Side-chain swaps in a minibinder against a DUF6933 domain

The site on this target, a DUF6933 domain-containing protein from Desulfovibrionaceae, posed a problem of mixed chemistry. Aromatic and aliphatic side chains lay among charged and polar ones, across both helices and loops, so a binder had to cover greasy surface without leaving polar groups stranded. The starting design was a helical minibinder of 66 residues.

Target sequence: MPYIGCTKKLLNELKVNDCAEQSDFRGLRGWHGNTFRLYRSKAVLLVNDQTRFAIFIPRLVKKDFSNFDPIFRDRFKEALEWTNADAGLVAKALLQCGGCTYGKTHNRSVLGTMNDMKQAIEHILWYKFDRLPKTPEEIRYVTMHLNKTPYQGKDLNKYVFAAVNMRQMLTEL

Starting binder sequence: MKEAIELLFNAMDFLYEVAETGKIDPEKVRKFMSKIEYYLNDMKDELNDFAIRELKKFYRVLRQLL

Modelled complex:
């Protein structure tokens, strides 16, 4: 069951009144999320704490936030498939994503990565499309650029690639 | 700015392929580093803060491969 450390804006959109008890969850359980506008439309960015694997969800409307658990699972499945992860391992990972809990943020490093990713999304959309992505292929283009870009991990002298780290983590489930 | 963003995407693709294959072409590493140095030293006025930060990051990552 994923825990999503949500920014204040995201908690408000989800209408979360009783935050789940936060913890430094590992593996597929630990996530952070924020929300922001792109071209007057709402988007969500979700990042796995351990791997920095990103899920970018554009074109959200108010209704989508009222039933977000299936949106998370479906977009995570799609993002994993874009990394060419083994189908059996993808299925195994999704069994652990039956529902989400939502609470407060608790990791500045992940939040810093998410801010960098938000800026990257803005520049990718401007450079490539100058509009919101319209198709799954266009969303894949943006998402995979986030997951193929090096990010500074816990070791300040090392950089990690989210797609590589997520696939490796899946082999250890 | 457009060209700097294109350089970032090309360097990203290269670095990701190195991570996937473990194969490093030092001449290509140095070529990317030289292009990044050109932008950071000679074209900085045409870059915003995001591009400068990302070019510096990619440069450090590329250097670690040598």
């Amino acid at each position: 069951m994923p825990y999503i450390g949500c920014t204040k804006k995201l908690l408000n959109e989800l209408k979360v009144n009783d935050c789940a008890e936060q913890s430094d969850f590992r593996g597929l359980r630990g996530w952070h999320g924020n929300t922001f506008r792109l071209y007057r439309s709402k988007a969500v960015l979700l990042v796995n704490d351990q791997t920095r694997f990103a899920i970018f969800i554009p074109r959200l409307v108010k209704k989508d936030f009222s039933n977000f658990d299936p949106i998370f699972r479906d977009r995570f499945k799609e993002a994993l498939e874009w990394t060419n992860a083994d189908a059996g391992l993808v299925a195994k990972a999704l069994l652990q994503c039956g529902g989400c809990t939502y609470g407060k943020t608790h990791n500045r490093s992940v939040l810093g990565t998410m801010n960098d990713m938000k800026q990257a999304i803005e520049h990718i959309l401007w450079y490539k499309f100058d509009r919101l992505p319209k198709t799954p292929e266009e969303i894949r283009y943006v998402t995979m650029h986030l997951n193929k870009t090096p990010y500074q991990g816990k070791d300040l002298n090392k950089y990690v690639f989210a797609a590589v780290n997520m696939r490796q983590m899946l082999t250890e489930l | 700015m457009k060209e700097a963003i294109e350089l970032l995407f090309n360097a990203m693709d290269f670095l990701y392929e190195v991570a996937e294959t473990g194969k490093i072409d030092p001449e290509k590493v140095r070529k990317f580093m030289s292009k990044i140095e050109y932008y950071l030293n000679d074209m900085k006025d045409e870059l915003n803060d995001f591009a400068i930060r990302e070019l510096k990051k990619f440069y450090r990552v590329l250097r670690q491969l040598l």

All structures and outcomes here reflect a computational prediction of the interface, not a laboratory measurement. Each mutant was built on and compared with the reference, the best design up to that point. Residues numbered above 100 belong to the target, and the rest to the binder.

The first mutant carried Phe9Trp in the binder's first helix, where phenylalanine lay against the target's Ile124, Tyr127 and His145. The swap was predicted to be neutral for binding. Tryptophan kept the same partners, and binder Phe58 picked up a contact with Thr149. The patch apparently had room for a larger ring but offered no reward for it.

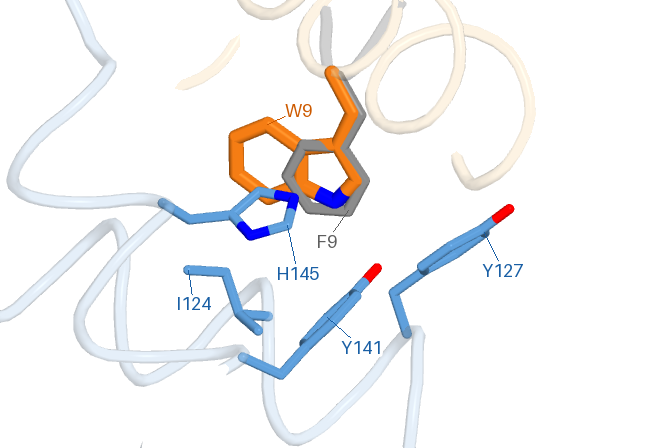
Phe9Trp beside Ile124, Tyr127, Tyr141 and His145, with the old side chain in gray, the new one in orange and target residues in blue. The close-ups each come from a single predicted structure, whose polar contacts are dashed; the text counts only contacts that most of the models share.

Phe50Glu replaced a ring in the third helix that rested on the target's Gln119, Ala120 and His123. Predicted affinity fell far below that of the reference. No reliable bound arrangement emerged, so new contacts could not be assigned. Losing the ring and placing a carboxylate near the acidic Asp116 may both have been costly.

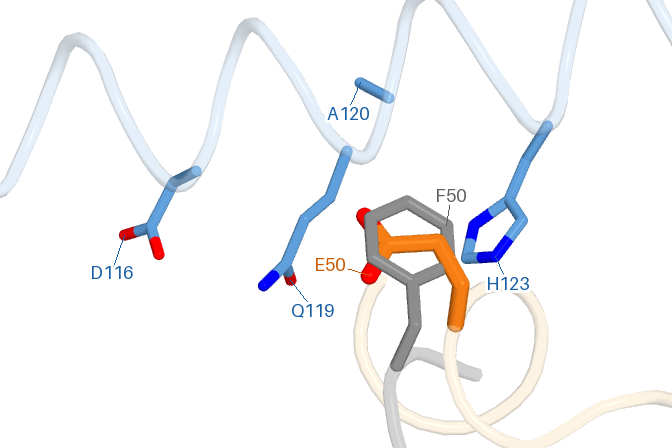
Phe50Glu with target Asp116, Gln119, Ala120 and His123.

Phe9Leu put an aliphatic side chain in place of the ring that met Ile124, Tyr127 and His145. For binding the target, it was computed to be beneficial. Leucine retained these partners, while binder Glu6 gained a hydrogen bond to Tyr127 and Asp13 gained one to His145; the bond from Arg60 to Tyr159 was lost. The smaller side chain may have let the helix settle more favorably. This mutant became the reference.

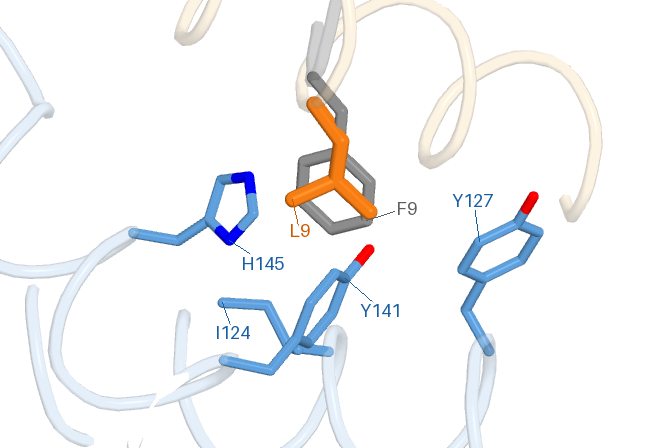
Phe9Leu with target Ile124, Tyr127, Tyr141 and His145.

Glu6Met removed the first-helix glutamate that both leaned on the target's Tyr127 and hydrogen-bonded to it. Once it was introduced, the modelled interaction persisted essentially unaltered, and the reference stood. Methionine kept the packing without the bond, suggesting that the bond was worth little or that nonpolar contact made up for it.

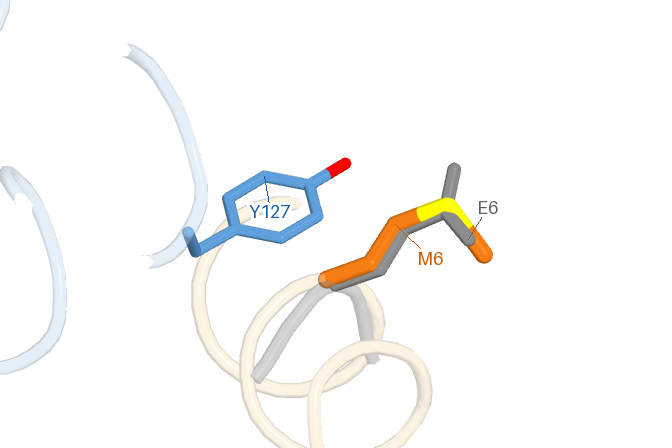
Glu6Met with target Tyr127.

Ile5Tyr and Ala19Asn were made together, near opposite ends of the first helix. Ile5 had touched the target's His123 and Tyr127, and Ala19 its Phe161. The predicted verdict was destabilizing for binding. Tyr5 additionally reached Ile124, Asn19 stayed on Phe161 and the Arg60 bond returned, but Glu6 and Asp13 lost their hydrogen bonds. Either the bulky tyrosine or the asparagine, a polar residue and poor helix former, could have been responsible.

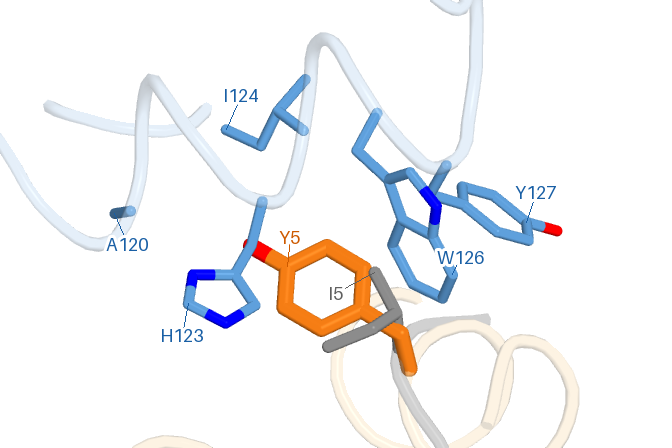
Ile5Tyr with target Ala120, His123, Ile124, Trp126 and Tyr127.

Arg53Lys altered a third-helix residue that formed a salt bridge with the target's Asp116 and a hydrogen bond with Gln119. The mutant retained the reference's predicted affinity and did not replace it. Lysine preserved the salt bridge but not the Gln119 bond, and Arg60 again bonded to Tyr159. Either positive side chain seemed adequate here.

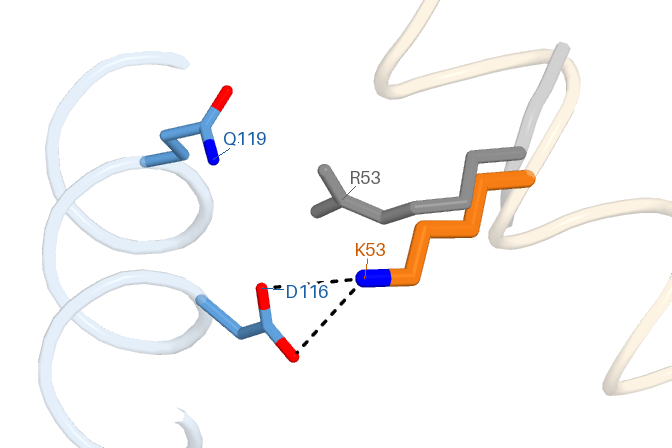
Arg53Lys with target Asp116 and Gln119.

Gln64Lys changed a residue near the end of the third helix that lay on Tyr159 in a target loop. As far as binding went, it was expected to be neutral, and it was not carried forward. Lysine lay on the same ring, probably because its methylene groups could serve as well as glutamine's.

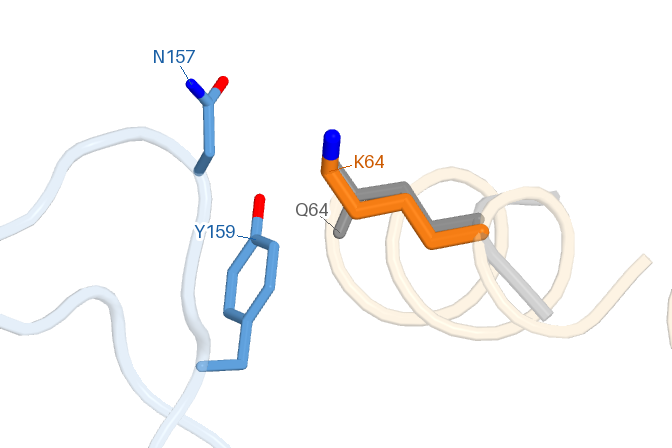
Gln64Lys with target Asn157 and Tyr159.

The next mutant combined Glu6Asn, at the residue bonded to the target's Tyr127, with Phe50Met, at the ring covering Gln119, Ala120 and His123. With both in place, the computed interaction weakened sharply. Asn6 kept the bond and the packing, whereas Met50 no longer reached Ala120. Arg53 lost its bond to Gln119, and Phe58 gained a contact with Thr149. Position 6 had already tolerated a change, so a flexible chain standing in for the flat ring was the likelier cause, although the swaps were not separated.

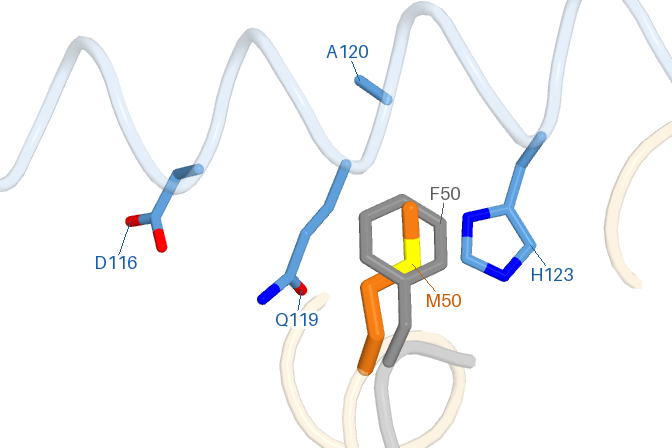
Phe50Met with target Asp116, Gln119, Ala120 and His123.

Met1Leu was paired with Lys57Ala. The terminal Met1 had touched the target's Trp126, and Lys57, in the third helix, had donated a hydrogen bond to the backbone of Pro150. The pair was predicted to destabilize binding. Leu1 still met Trp126, but Ala57 made no lasting contact and Gln64 left Tyr159. A looser hold on the target's loops was a plausible explanation, since alanine has neither lysine's reach nor its amino group.

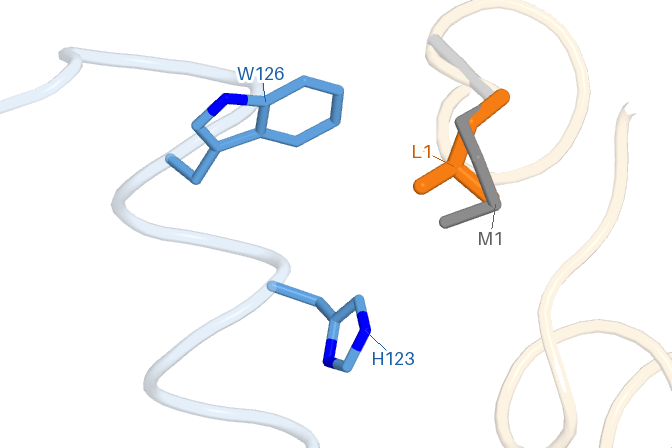
Met1Leu with target His123 and Trp126.

Tyr16Ile replaced a first-helix ring that lay against the target's Lys148, Phe161 and Ala163 and hydrogen-bonded to Arg167. Modelled affinity was greatly diminished relative to the reference. Isoleucine touched only Lys148. Ala19 also parted from Phe161, Glu20 from Arg167 and Gln64 from Tyr159. The short, branched side chain apparently could not span this surface, and neighboring contacts loosened with it.

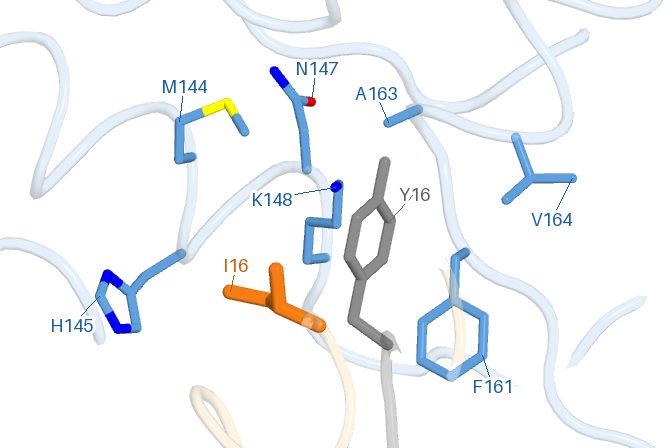
Tyr16Ile with nearby target residues including Lys148, Phe161, Ala163 and Val164.

Phe50Gln put a neutral amide in place of the ring on Gln119, Ala120 and His123. For binding, it was predicted to be highly detrimental. Glutamine touched Gln119 and bonded to the backbone of Asp116 but abandoned Ala120 and His123. Elsewhere, binder Glu54 came close to the like-charged Asp116, and Glu6 and Arg53 lost hydrogen bonds, while Ile5 reached Trp126 and Arg60 bonded to Tyr159. New polar contacts evidently did not repay the lost ring packing.

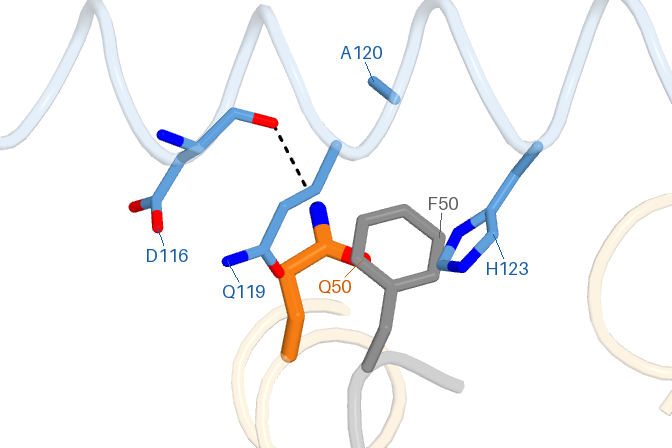
Phe50Gln with target Asp116, Gln119, Ala120 and His123.

Phe50Leu and Arg53Gln together changed that same ring and the neighboring arginine, which engaged the target's Asp116 and Gln119. Once they were introduced, the predicted interaction became much weaker. Leu50 touched Asp116 and Gln119 rather than Ala120 and His123, Gln53 found no stable partner, and Ile5 reached Trp126. Both the ring and the salt bridge had gone, so the loss could not be apportioned.

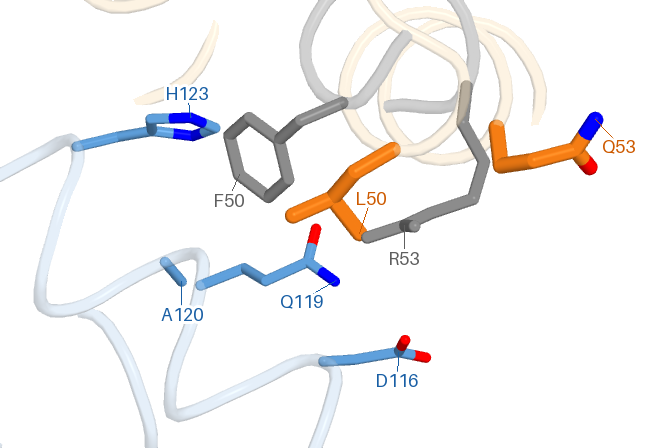
Phe50Leu and Arg53Gln with target Asp116, Gln119, Ala120 and His123.

Phe50Pro placed proline at the position facing Gln119, Ala120 and His123. It was computed to be strongly destabilizing for binding, and no dependable docked structure was obtained. Proline offers little reach and no aromatic face, which fitted the other results at this position.

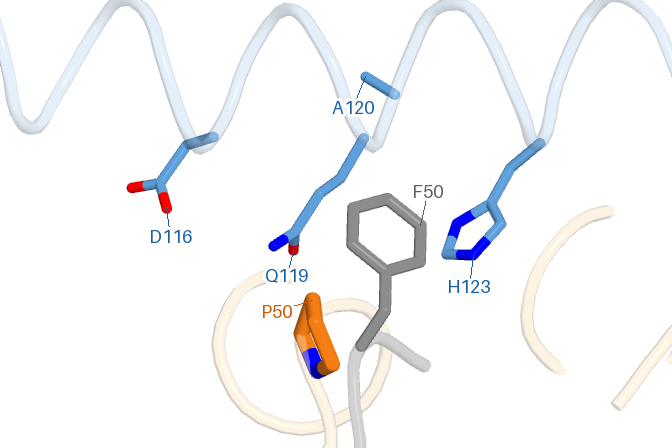
Phe50Pro with target Asp116, Gln119, Ala120 and His123.

Glu20Arg reversed the charge of a first-helix residue that formed a salt bridge with the target's Arg167. Predicted affinity remained about that of the reference, which was kept. Arg20 made no persistent contact, and Tyr16 also lost its bond to Arg167. These polar links therefore seemed dispensable, perhaps because water competed for them, and packing looked the more important contribution of Tyr16.

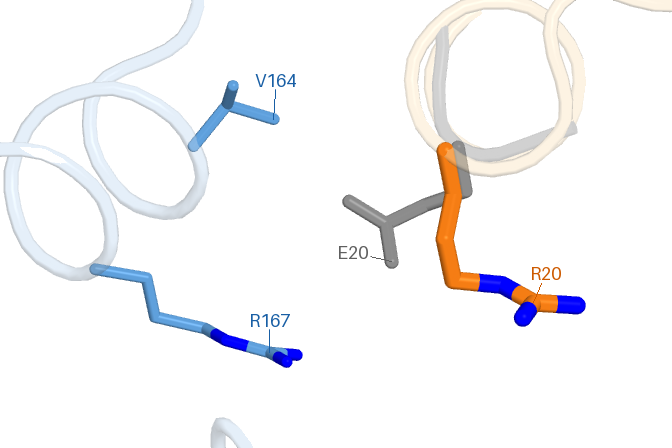
Glu20Arg with target Val164 and Arg167.

Lys2Glu was combined with Phe58Met. Lys2, in the first helix, had lain along the target's Trp126 and Tyr127, and Phe58, in the third, against Pro150. As for binding, the combination was modelled as severely detrimental. Both new residues kept the old partners, so the contacts did not explain the result. Aromatic faces generally suit a cation better than a carboxylate, but neither swap was tested alone.

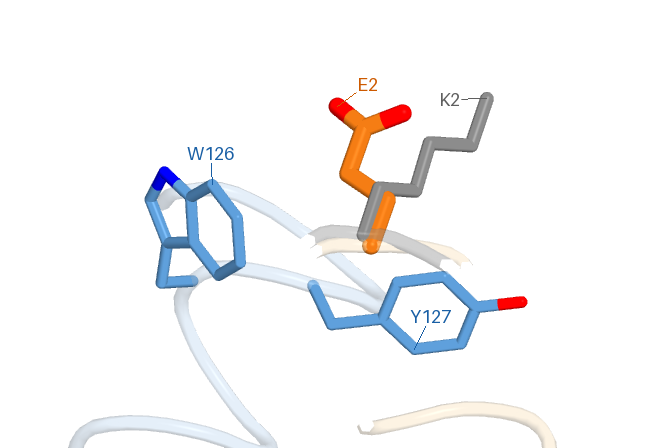
Lys2Glu with target Trp126 and Tyr127.

Glu54Pro changed a residue within the third helix that only grazed the target's Thr149. With this swap, the computed interaction weakened greatly. Pro54 had no regular target contact; Ile5 reached Trp126, but Glu6 lost its bond to Tyr127 and the loop residue Asn48 lost its bond to His123. Lacking a backbone amide hydrogen, proline probably distorted the helix that presented Phe50 and Arg53.

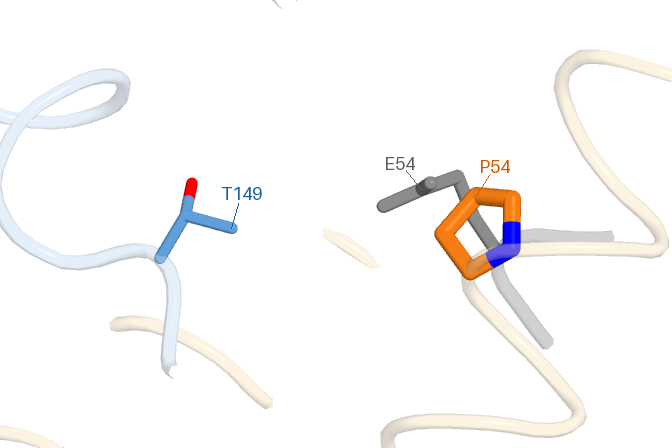
Glu54Pro with target Thr149.

Tyr16Leu and Arg53Leu came next. The tyrosine had engaged the target's Lys148, Phe161, Ala163 and Arg167, and the arginine its Asp116 and Gln119. The predicted effect on binding was strongly destabilizing. Leu16 reached only Lys148, and Leu53 had no consistent partner. The hydrogen bonds of Glu6 and Asp13 disappeared, as did the Gln64 contact. The resemblance to Tyr16Ile suggested that losing the ring could suffice, though the missing salt bridge may have added to the cost.

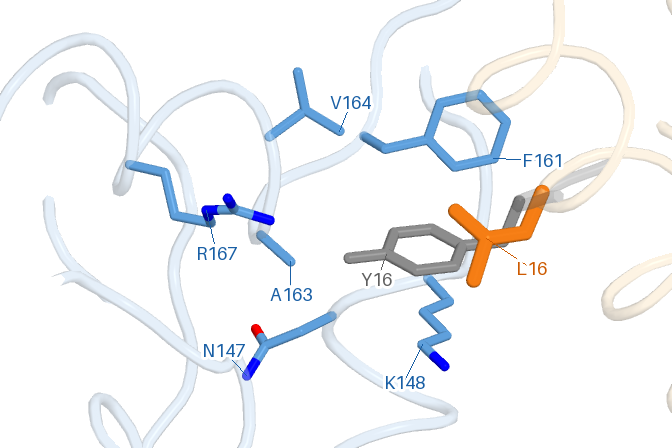
Tyr16Leu with nearby target residues including Lys148, Phe161, Ala163 and Arg167.

Leu9Phe restored the original ring against Ile124, Tyr127 and His145, while Leu15Met changed a first-helix residue touching the target's Phe161. Expected affinity declined from that of the reference. Phe9 kept its partners, Met15 added Pro150 and Arg60 bonded to Tyr159, but Glu6 and Asp13 lost their hydrogen bonds and Asp13 its salt bridge to Lys148. This agreed with the earlier preference for leucine at position 9 and left the effect of Met15 uncertain.

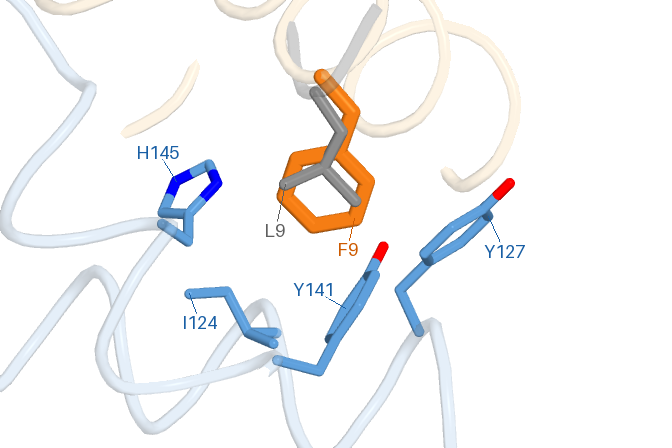
Leu9Phe with target Ile124, Tyr127, Tyr141 and His145.

Leu15Ser and Phe58Met were introduced together, at residues that had rested on the target's Phe161 and Pro150, respectively. For binding the target, the pair was predicted to be beneficial, and it became the reference. Both partners were retained, and Arg60 regained its bond to Tyr159, although that bond had also appeared in poorer mutants. Less bulk may have eased the fit against the target's loops, but neither swap could be credited alone. The result did show that Met58 could be accommodated, making Lys2Glu the likelier culprit in their earlier pairing.

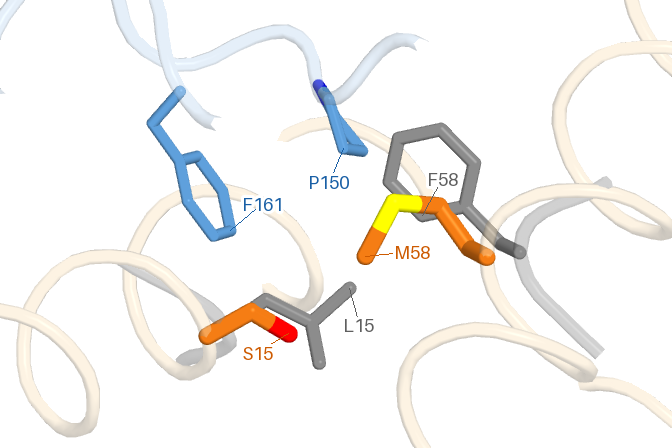
Leu15Ser and Phe58Met with target Pro150 and Phe161.

That mutant was the best design overall. It carried Phe9Leu, Leu15Ser and Phe58Met, had a confidently modelled interface, and was predicted to bind far better than the starting design.

Final binder sequence: MKEAIELLLNAMDFSYEVAETGKIDPEKVRKFMSKIEYYLNDMKDELNDFAIRELKKMYRVLRQLL

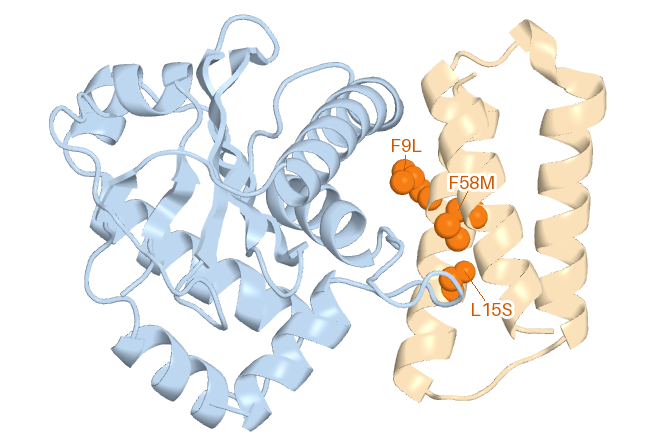
The whole final complex, with the target in pale blue, the binder in pale orange and the side chains that differ from the start as orange spheres.

Taken together, the predictions favored a binder anchored by aromatic rings: phenylalanine at position 50, over the target's Gln119, Ala120 and His123, and tyrosine at position 16, across Lys148, Phe161 and Ala163. They preferred leucine to a ring at position 9, against Ile124, Tyr127 and His145, and favored Ser15 and Met58 as a pair beside Phe161 and Pro150. Paired swaps gave more tentative support for a positive side chain at position 53 facing Asp116, a long hydrogen-bond donor at position 57 reaching the Pro150 backbone, and lysine at position 2 beside Trp126 and Tyr127. Positions 6, 20 and 64 each tolerated a change of chemistry. The changes to avoid, by these predictions, were nonaromatic replacements at positions 16 and 50, proline within the third helix and, less certainly, an acidic residue at position 2.